Interviewer: The target is a putative PBSX repressor from an unclassified Candidatus Accumulibacter: MSDLDRVEIGGRIRQVRGDMTQKDFADRLGIGRTSVVRYEAGERSPDAEFIARAHAVLGIDPIWLLTGAGVGAPALTPEEYALLDNFRHSPPAAQKALKTTSDLLAQRDHPNGEAECA

The starting binder is a nanobody: EVQLVESGGGLVQPGGSLRLSCVGSGRGFSRYVVGWYRQAPGQEPEFLARIYGTGDTYYADSVKGRFTISRDLAKSTVYLQMDYLKPEDTAVYYCNAINYGYGAGAWGQGTQVTVSS

A model of the two together, with the target as the first chain:
Amino acid sequence: MSDLDRVEIGGRIRQVRGDMTQKDFADRLGIGRTSVVRYEAGERSPDAEFIARAHAVLGIDPIWLLTGAGVGAPALTPEEYALLDNFRHSPPAAQKALKTTSDLLAQRDHPNGEAECA
Amino acid sequence: EVQLVESGGGLVQPGGSLRLSCVGSGRGFSRYVVGWYRQAPGQEPEFLARIYGTGDTYYADSVKGRFTISRDLAKSTVYLQMDYLKPEDTAVYYCNAINYGYGAGAWGQGTQVTVSS
Repeated sequence: MSDLDRVEIGGRIRQVRGDMTQKDFADRLGIGRTSVVRYEAGERSPDAEFIARAHAVLGIDPIWLLTGAGVGAPALTPEEYALLDNFRHSPPAAQKALKTTSDLLAQRDHPNGEAECA
Repeated sequence: EVQLVESGGGLVQPGGSLRLSCVGSGRGFSRYVVGWYRQAPGQEPEFLARIYGTGDTYYADSVKGRFTISRDLAKSTVYLQMDYLKPEDTAVYYCNAINYGYGAGAWGQGTQVTVSS
């Protein structure tokens, strides 16, 4: 990873931190304040643990964080994203019904092995 | 492209409460980082609270314990509950929504909150 790449990654980390202090940001991600200072300055590359925690805690896309590339080419289509978003905001009984329906429909379309019973 | 509409401002007595709403439209609003800011006449804008797509929240020290940010993803709405309001809370309140990247997020038009006896 070049020095320029580290500086750009550091800039995106600073953008993610936004209005938090470096201490509060570090505490939330379970790392040392010095690591945040060094990441933002481009003096050190963030490790996989930092990237995973930023995603899990703050919802930051790892590919964007590392490359600056937008999420415009996600693994999910807009319809797929909307479906997942709706699922996550449905009550548990509705979530179970949605899982069952999707399994049944997937079996109908791929009878030879793509379906899973939950 | 996300669009934001703020509401819920008004006149309230000291000690009172208000709930501001920021309704977002556009693809992927649930993933946006949404924050509340305020600006009183002659002052710099002040950060108040932020909620991430994961639901994680962060508050300015000046409003901790009195303001609560929350999110209803089904309604595409972020709320700022403001309790124990004081005259110094008088300002125009703005919401802002940012998606991961560079460039401006979206800002709402602002809603006036006035705390006066």

Where do they meet?

Designer: Every structure here is computed, and every verdict on binding comes from a predicted score for the interface, not a measurement. Numbering is sequential along each chain, with no antibody scheme.

The binder's CDR2 covers target V16, M20, V57 and L58, a hydrophobic patch bordered by the charged D19, D24 and R28. In CDR3, Y100 rests against target I60 and W64, while CDR1 reaches target Y81 and D85. This design is our first baseline.

Interviewer: What does G53->D do in CDR2?

Designer: The modelled interface deteriorates sharply. The glycine only grazes target L58, and the aspartate variant has no reliable placement. There may be little room for a side chain here, especially a charged one.

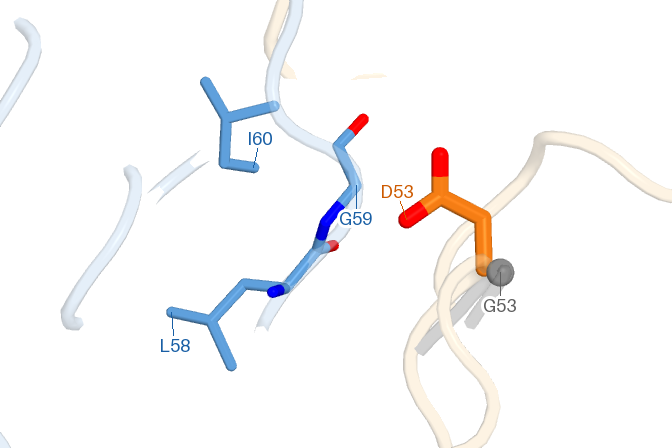
G53->D is overlaid on the earlier pose, with the old residue gray, the new one orange, and target L58, G59 and I60 blue. Dashes in these pictures mark polar contacts in a single prediction; the discussion ignores those that don't recur across predictions.

Interviewer: And D56->Q, in the same loop?

Designer: Predicted binding is about the same. Aspartate forms a salt bridge with target R28 and touches L58. In a shifted pose, glutamine hydrogen-bonds to R28 and touches target V57 and L58. Binder Y100 gains a backbone hydrogen bond to target W64, while CDR1 loses contacts. The salt bridge appears replaceable, but the baseline stays.

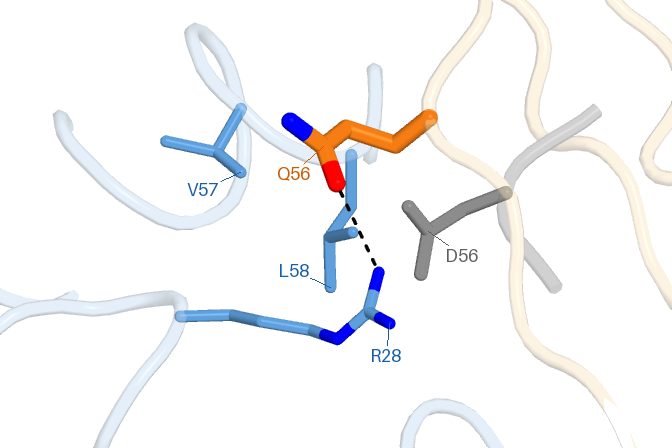
D56->Q is shown with target R28, V57 and L58.

Interviewer: What about R31->D in CDR1?

Designer: It is roughly level by the score, so it isn't kept. Arginine lies against target Y81, whereas aspartate finds no lasting partner. The pose moves, binder S30 loses its hydrogen bond to target D85, and binder Y102 meets target G72. Those CDR1 contacts seem dispensable.

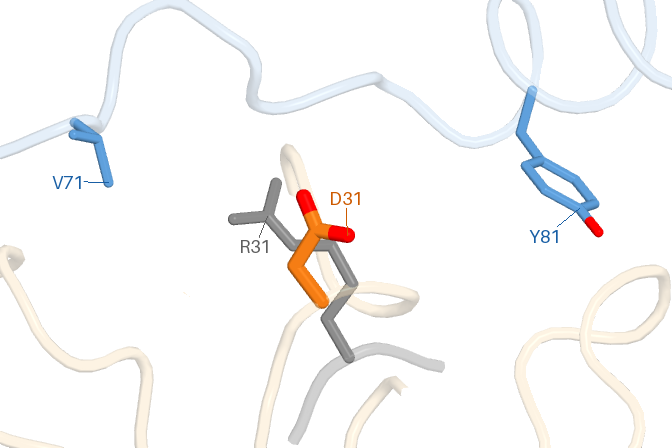
R31->D appears with target V71 and Y81.

Interviewer: How does D56->Y fare in CDR2?

Designer: Predicted binding is stronger, and this becomes the baseline. Tyrosine gives up the salt bridge but lies against target R28 and L58 and also reaches M20. Binder Y102 picks up target A73, while hydrogen bonds from binder S30 and the T57 backbone disappear. A ring covering nonpolar surface is probably worth more here than the charge pair.

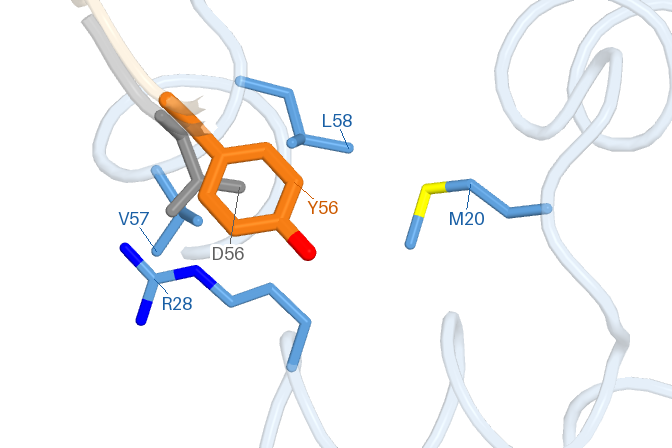
D56->Y is shown among target M20, R28, V57 and L58.

Interviewer: What happens with Y58->P, further along CDR2?

Designer: It is expected to hurt badly. Tyrosine sits against target M20 and D24, hydrogen-bonding to D24 and the T21 backbone. With proline, no dependable pose emerges. Proline lacks both the aromatic ring and the hydroxyl, and it may also distort the binder's strand.

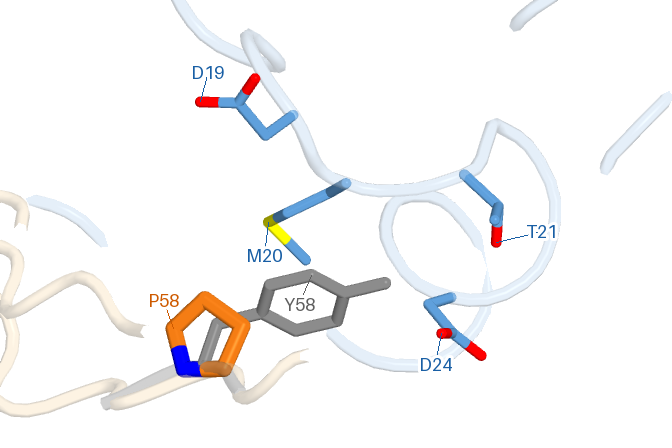
Y58->P is laid onto the earlier pose beside target D19, M20, T21 and D24.

Interviewer: And G28->F in CDR1?

Designer: The prediction hardly changes, and glycine stays. It only brushes target Y81, and phenylalanine makes no persistent contact, while binder Y102 loses target A73. A large hydrophobic group seems to offer nothing without a surface to cover.

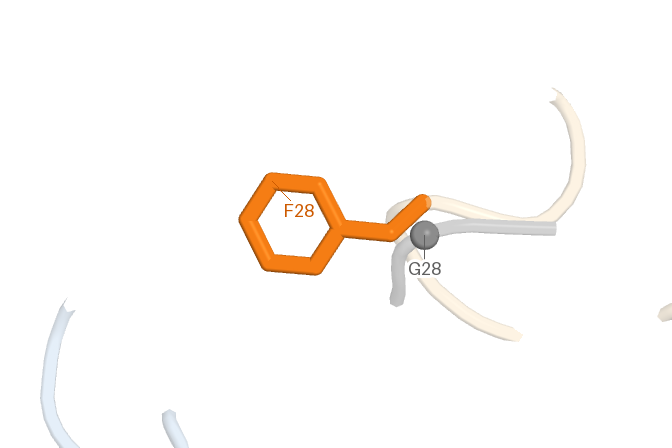
G28->F is shown with the old binder laid onto the new pose and no target residue close enough to draw.

Interviewer: What does Y56->R do in CDR2?

Designer: Predicted binding is far weaker. Tyrosine covers target M20, R28 and L58, and the arginine variant cannot be placed with confidence. A plausible reason is that it removes the ring and brings a positive charge up to target R28.

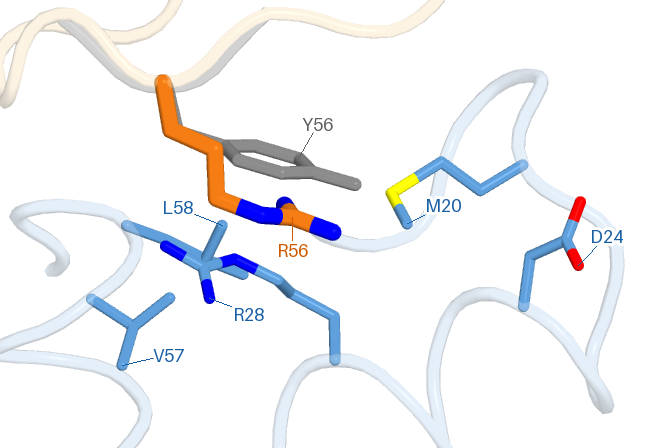
Y56->R is overlaid on the earlier pose near target M20, D24, R28 and L58.

Interviewer: How about R31->S in CDR1?

Designer: It is essentially a tie by the score, so the baseline stands. Arginine touches target Y81 but sits near the like-charged R88, and serine has no stable contact. Binder R27 gains contact with target T77 and a salt bridge to E80, and binder G28 pairs its backbone with that of target L76. Binder Y102 leaves target A73. This edge apparently rearranges at little cost or benefit.

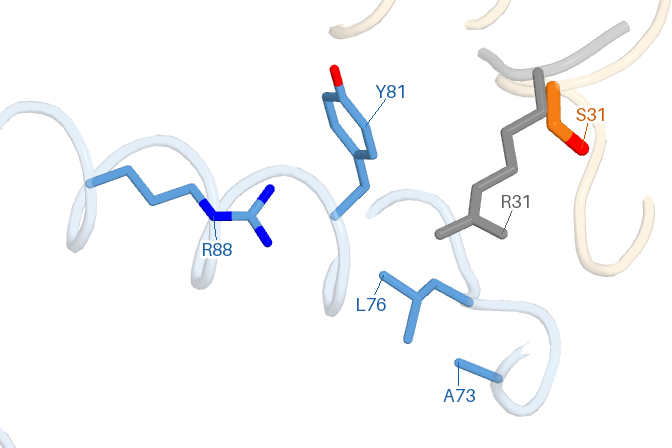
R31->S appears with target A73, L76, Y81 and R88.

Interviewer: What comes of Y58->W in CDR2?

Designer: The modelled interface deteriorates severely, leaving no trustworthy pose. Tryptophan is aromatic, but it is bulkier and lacks the hydroxyl that tyrosine offers target T21 and D24. Together with the proline result, this suggests a need for tyrosine's particular shape and hydrogen bonding.

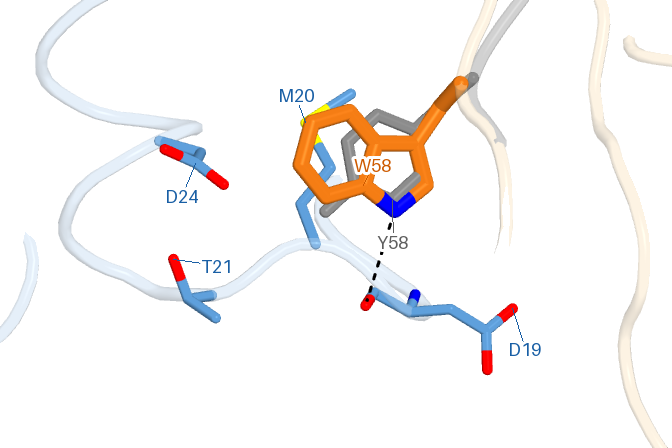
Y58->W is shown with target D19, M20, T21 and D24.

Interviewer: And R50->L, at the start of CDR2?

Designer: That variant is far inferior by the score. Arginine forms a salt bridge with target D19, and with leucine the binder's position becomes uncertain. A shorter, nonpolar side chain supplies neither charge nor hydrogen bonds, which this polar spot probably needs.

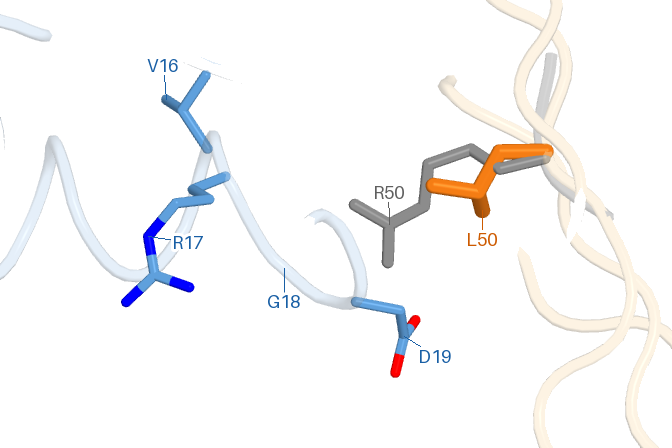
R50->L is laid onto the earlier pose beside target V16, R17, G18 and D19.

Interviewer: What about Y52->I in that loop?

Designer: Much weaker binding is predicted, with no convincing pose. Tyrosine hydrogen-bonds to the backbone of target V16 while nestling against M20 and L58. Isoleucine is hydrophobic too, but cannot make that bond and presumably fills the space poorly.

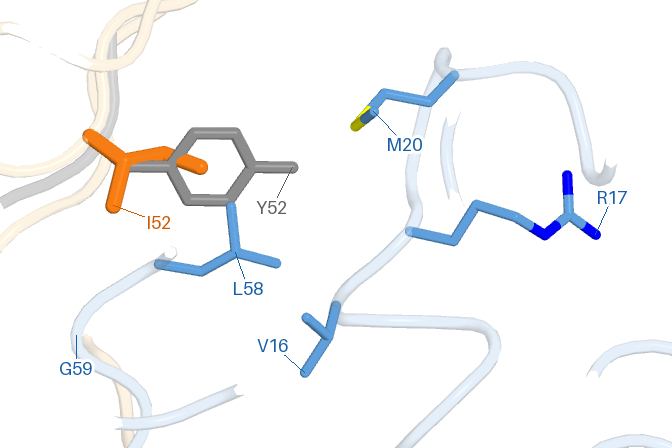
Y52->I is overlaid on the earlier pose near target V16, M20 and L58.

Interviewer: How does N99->S fare in CDR3?

Designer: It is expected to make little difference and isn't carried forward. Neither asparagine nor serine holds a contact with the target, which fits the neutral result.

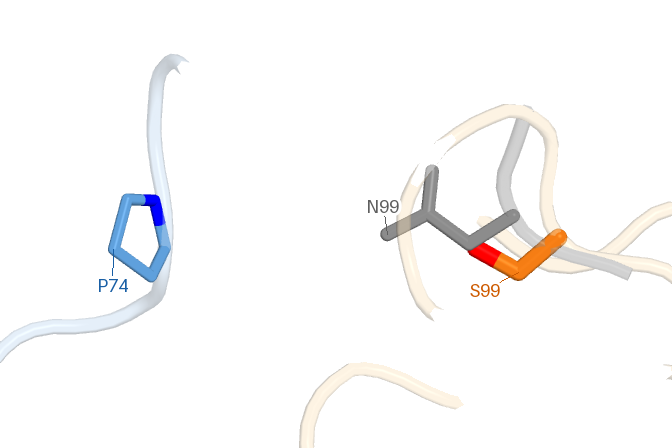
N99->S appears with target P74.

Interviewer: And T54->Y in CDR2?

Designer: This substitution is expected to hurt greatly. Threonine fits against target V57 and L58 and hydrogen-bonds to the V57 backbone. The tyrosine variant has no reliable pose. Its ring is probably too large, and would carry the hydroxyl well beyond threonine's partner.

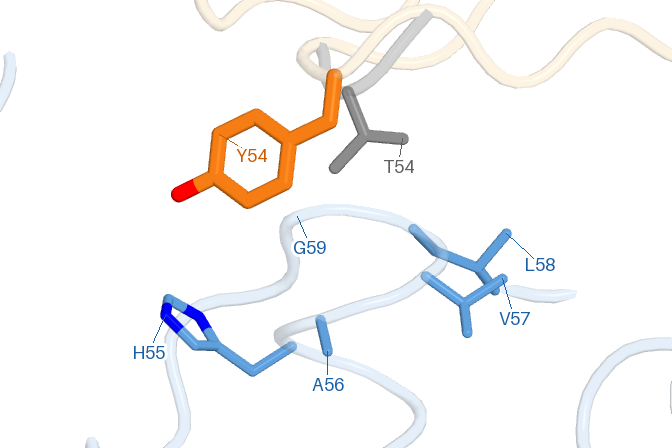
T54->Y is laid onto the earlier pose beside target H55 through G59.

Interviewer: What does Y100->R do in CDR3?

Designer: Predicted binding weakens drastically. Tyrosine contacts target Q15, V16, I60 and W64 and hydrogen-bonds to the Q15 backbone. With arginine, no clear arrangement emerges. This largely hydrophobic surface seems ill suited to a flexible, charged side chain.

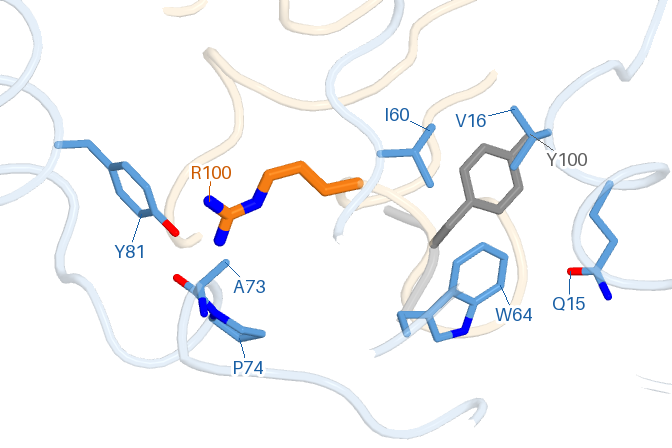
Y100->R is overlaid on the earlier pose near target Q15, V16, I60 and W64.

Interviewer: What about Y56->W/G101->P, in CDR2 and CDR3?

Designer: The pair is inferior by the score and is dropped. Tryptophan keeps tyrosine's contacts with target M20, R28 and L58. Glycine skims target W64 and G70, and proline skims only G70. The pose shifts, binder R50 loses its salt bridge to target D19, and binder Y100 loses its hold on target Q15. Proline may constrain the loop unfavorably, but either substitution could be responsible.

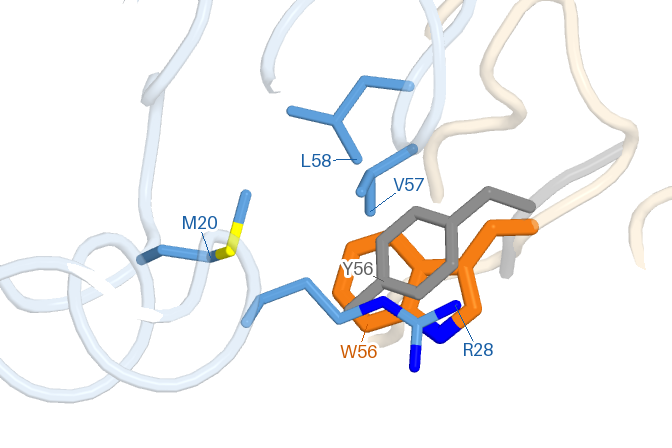
Y56->W is shown with target M20, R28, V57 and L58.

Interviewer: How does Y100->W fare in CDR3?

Designer: The modelled interface improves, giving a new baseline that also retains Y56. In a shifted pose, tryptophan contacts the same target residues, Q15, V16, I60 and W64. Its hydrogen bond goes to Q15 itself, where tyrosine's went to the backbone, and binder Y102 loses target A73. The broader ring probably covers this patch more fully.

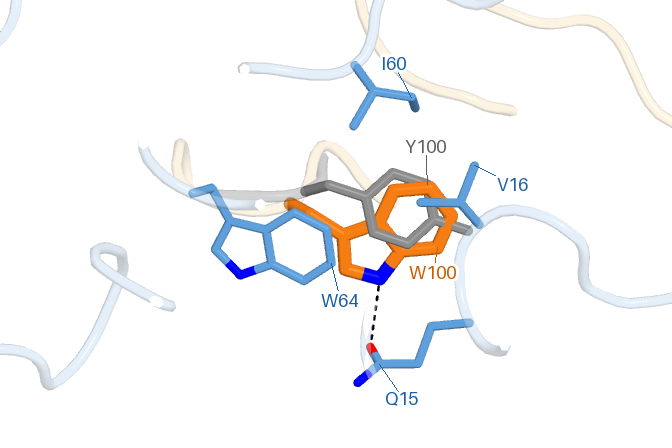
Y100->W is shown near target Q15, V16, I60 and W64, with the old binder laid onto the new pose.

Interviewer: And G101->L, next door?

Designer: Predicted binding is weaker, so glycine stays. Glycine has only glancing contact with target W64 and G70, whereas leucine presses against target D61 and G70. Binder R50 also gains a hydrogen bond to the target's V16 backbone. These added contacts don't explain the decline, though the loop may need glycine's flexibility.

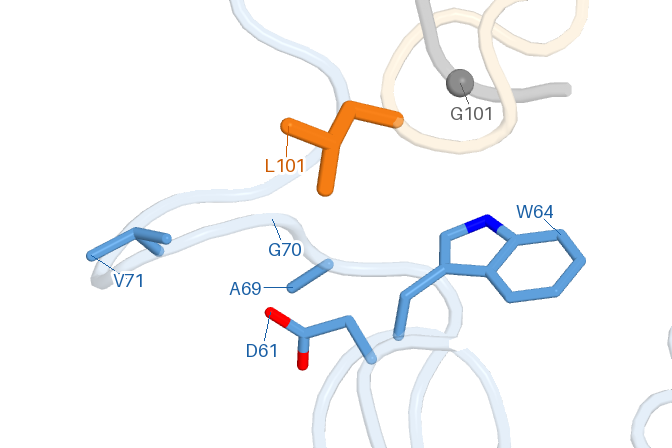
G101->L appears with target D61, W64, A69, G70 and V71.

Interviewer: What happens with Y32->W/G103->N, in CDR1 and CDR3?

Designer: Together they are superior by the score, and both enter the baseline. Neither position has a lasting target contact before or after, but the pose shifts. Binder R31 gains a salt bridge with target D61, and binder R50 trades its bridge with target D19 for hydrogen bonds to the Q15 and V16 backbone. Binder Y58 loses its hydrogen bond to target T21, and binder W100 its bond to target Q15. The benefit looks indirect, and neither substitution can be credited alone.

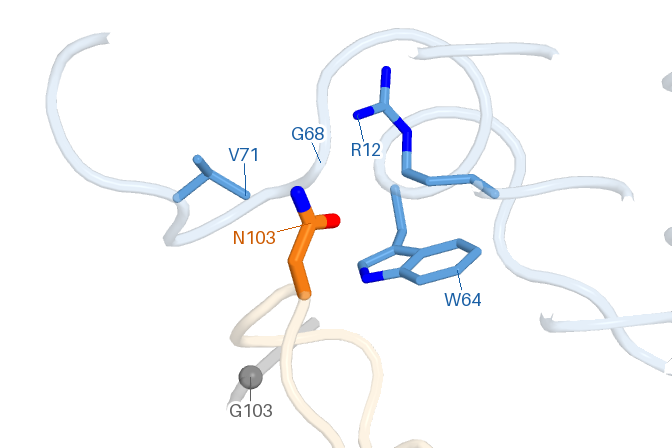
G103->N is shown near target R12, W64, G68 and V71, with the old binder laid onto the new pose.

Interviewer: Which design is best overall?

Designer: The one carrying Y32->W/D56->Y/Y100->W/G103->N. Its predicted binding is far stronger than the starting design's, although confidence in the modelled interface is moderate. Its sequence is: EVQLVESGGGLVQPGGSLRLSCVGSGRGFSRWVVGWYRQAPGQEPEFLARIYGTGYTYYADSVKGRFTISRDLAKSTVYLQMDYLKPEDTAVYYCNAINWGYNAGAWGQGTQVTVSS

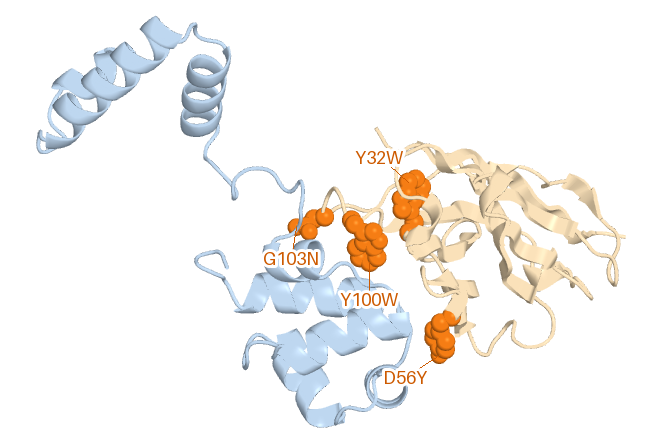
The final complex has the target in pale blue and the binder in pale orange, with side chains that differ from the start as orange spheres.

Interviewer: What does this target want from a binder?

Designer: The predictions favor aromatic side chains fitted to its hydrophobic surface. Binder position 56 favors tyrosine over target M20, R28 and L58, and position 100 favors tryptophan over target V16, I60 and W64.

Around those, they favor side chains that hydrogen-bond at the right reach. Binder Y52 meets the backbone of target V16, the small T54 meets that of target V57, and binder Y58 meets target D24. Binder position 50 favors arginine, which can engage either target D19 or the nearby backbone.

They argue against arginine at binder positions 56 and 100, aliphatic replacements at 50 and 52, extra bulk at 54, proline or tryptophan at 58, and replacing the glycines at 53 and 101. Binder positions 28, 31 and 99 look tolerant, though the variants at 31 precede its salt bridge with target D61. W32 and N103 are favored as a pair, apparently for their effect on how the whole binder sits.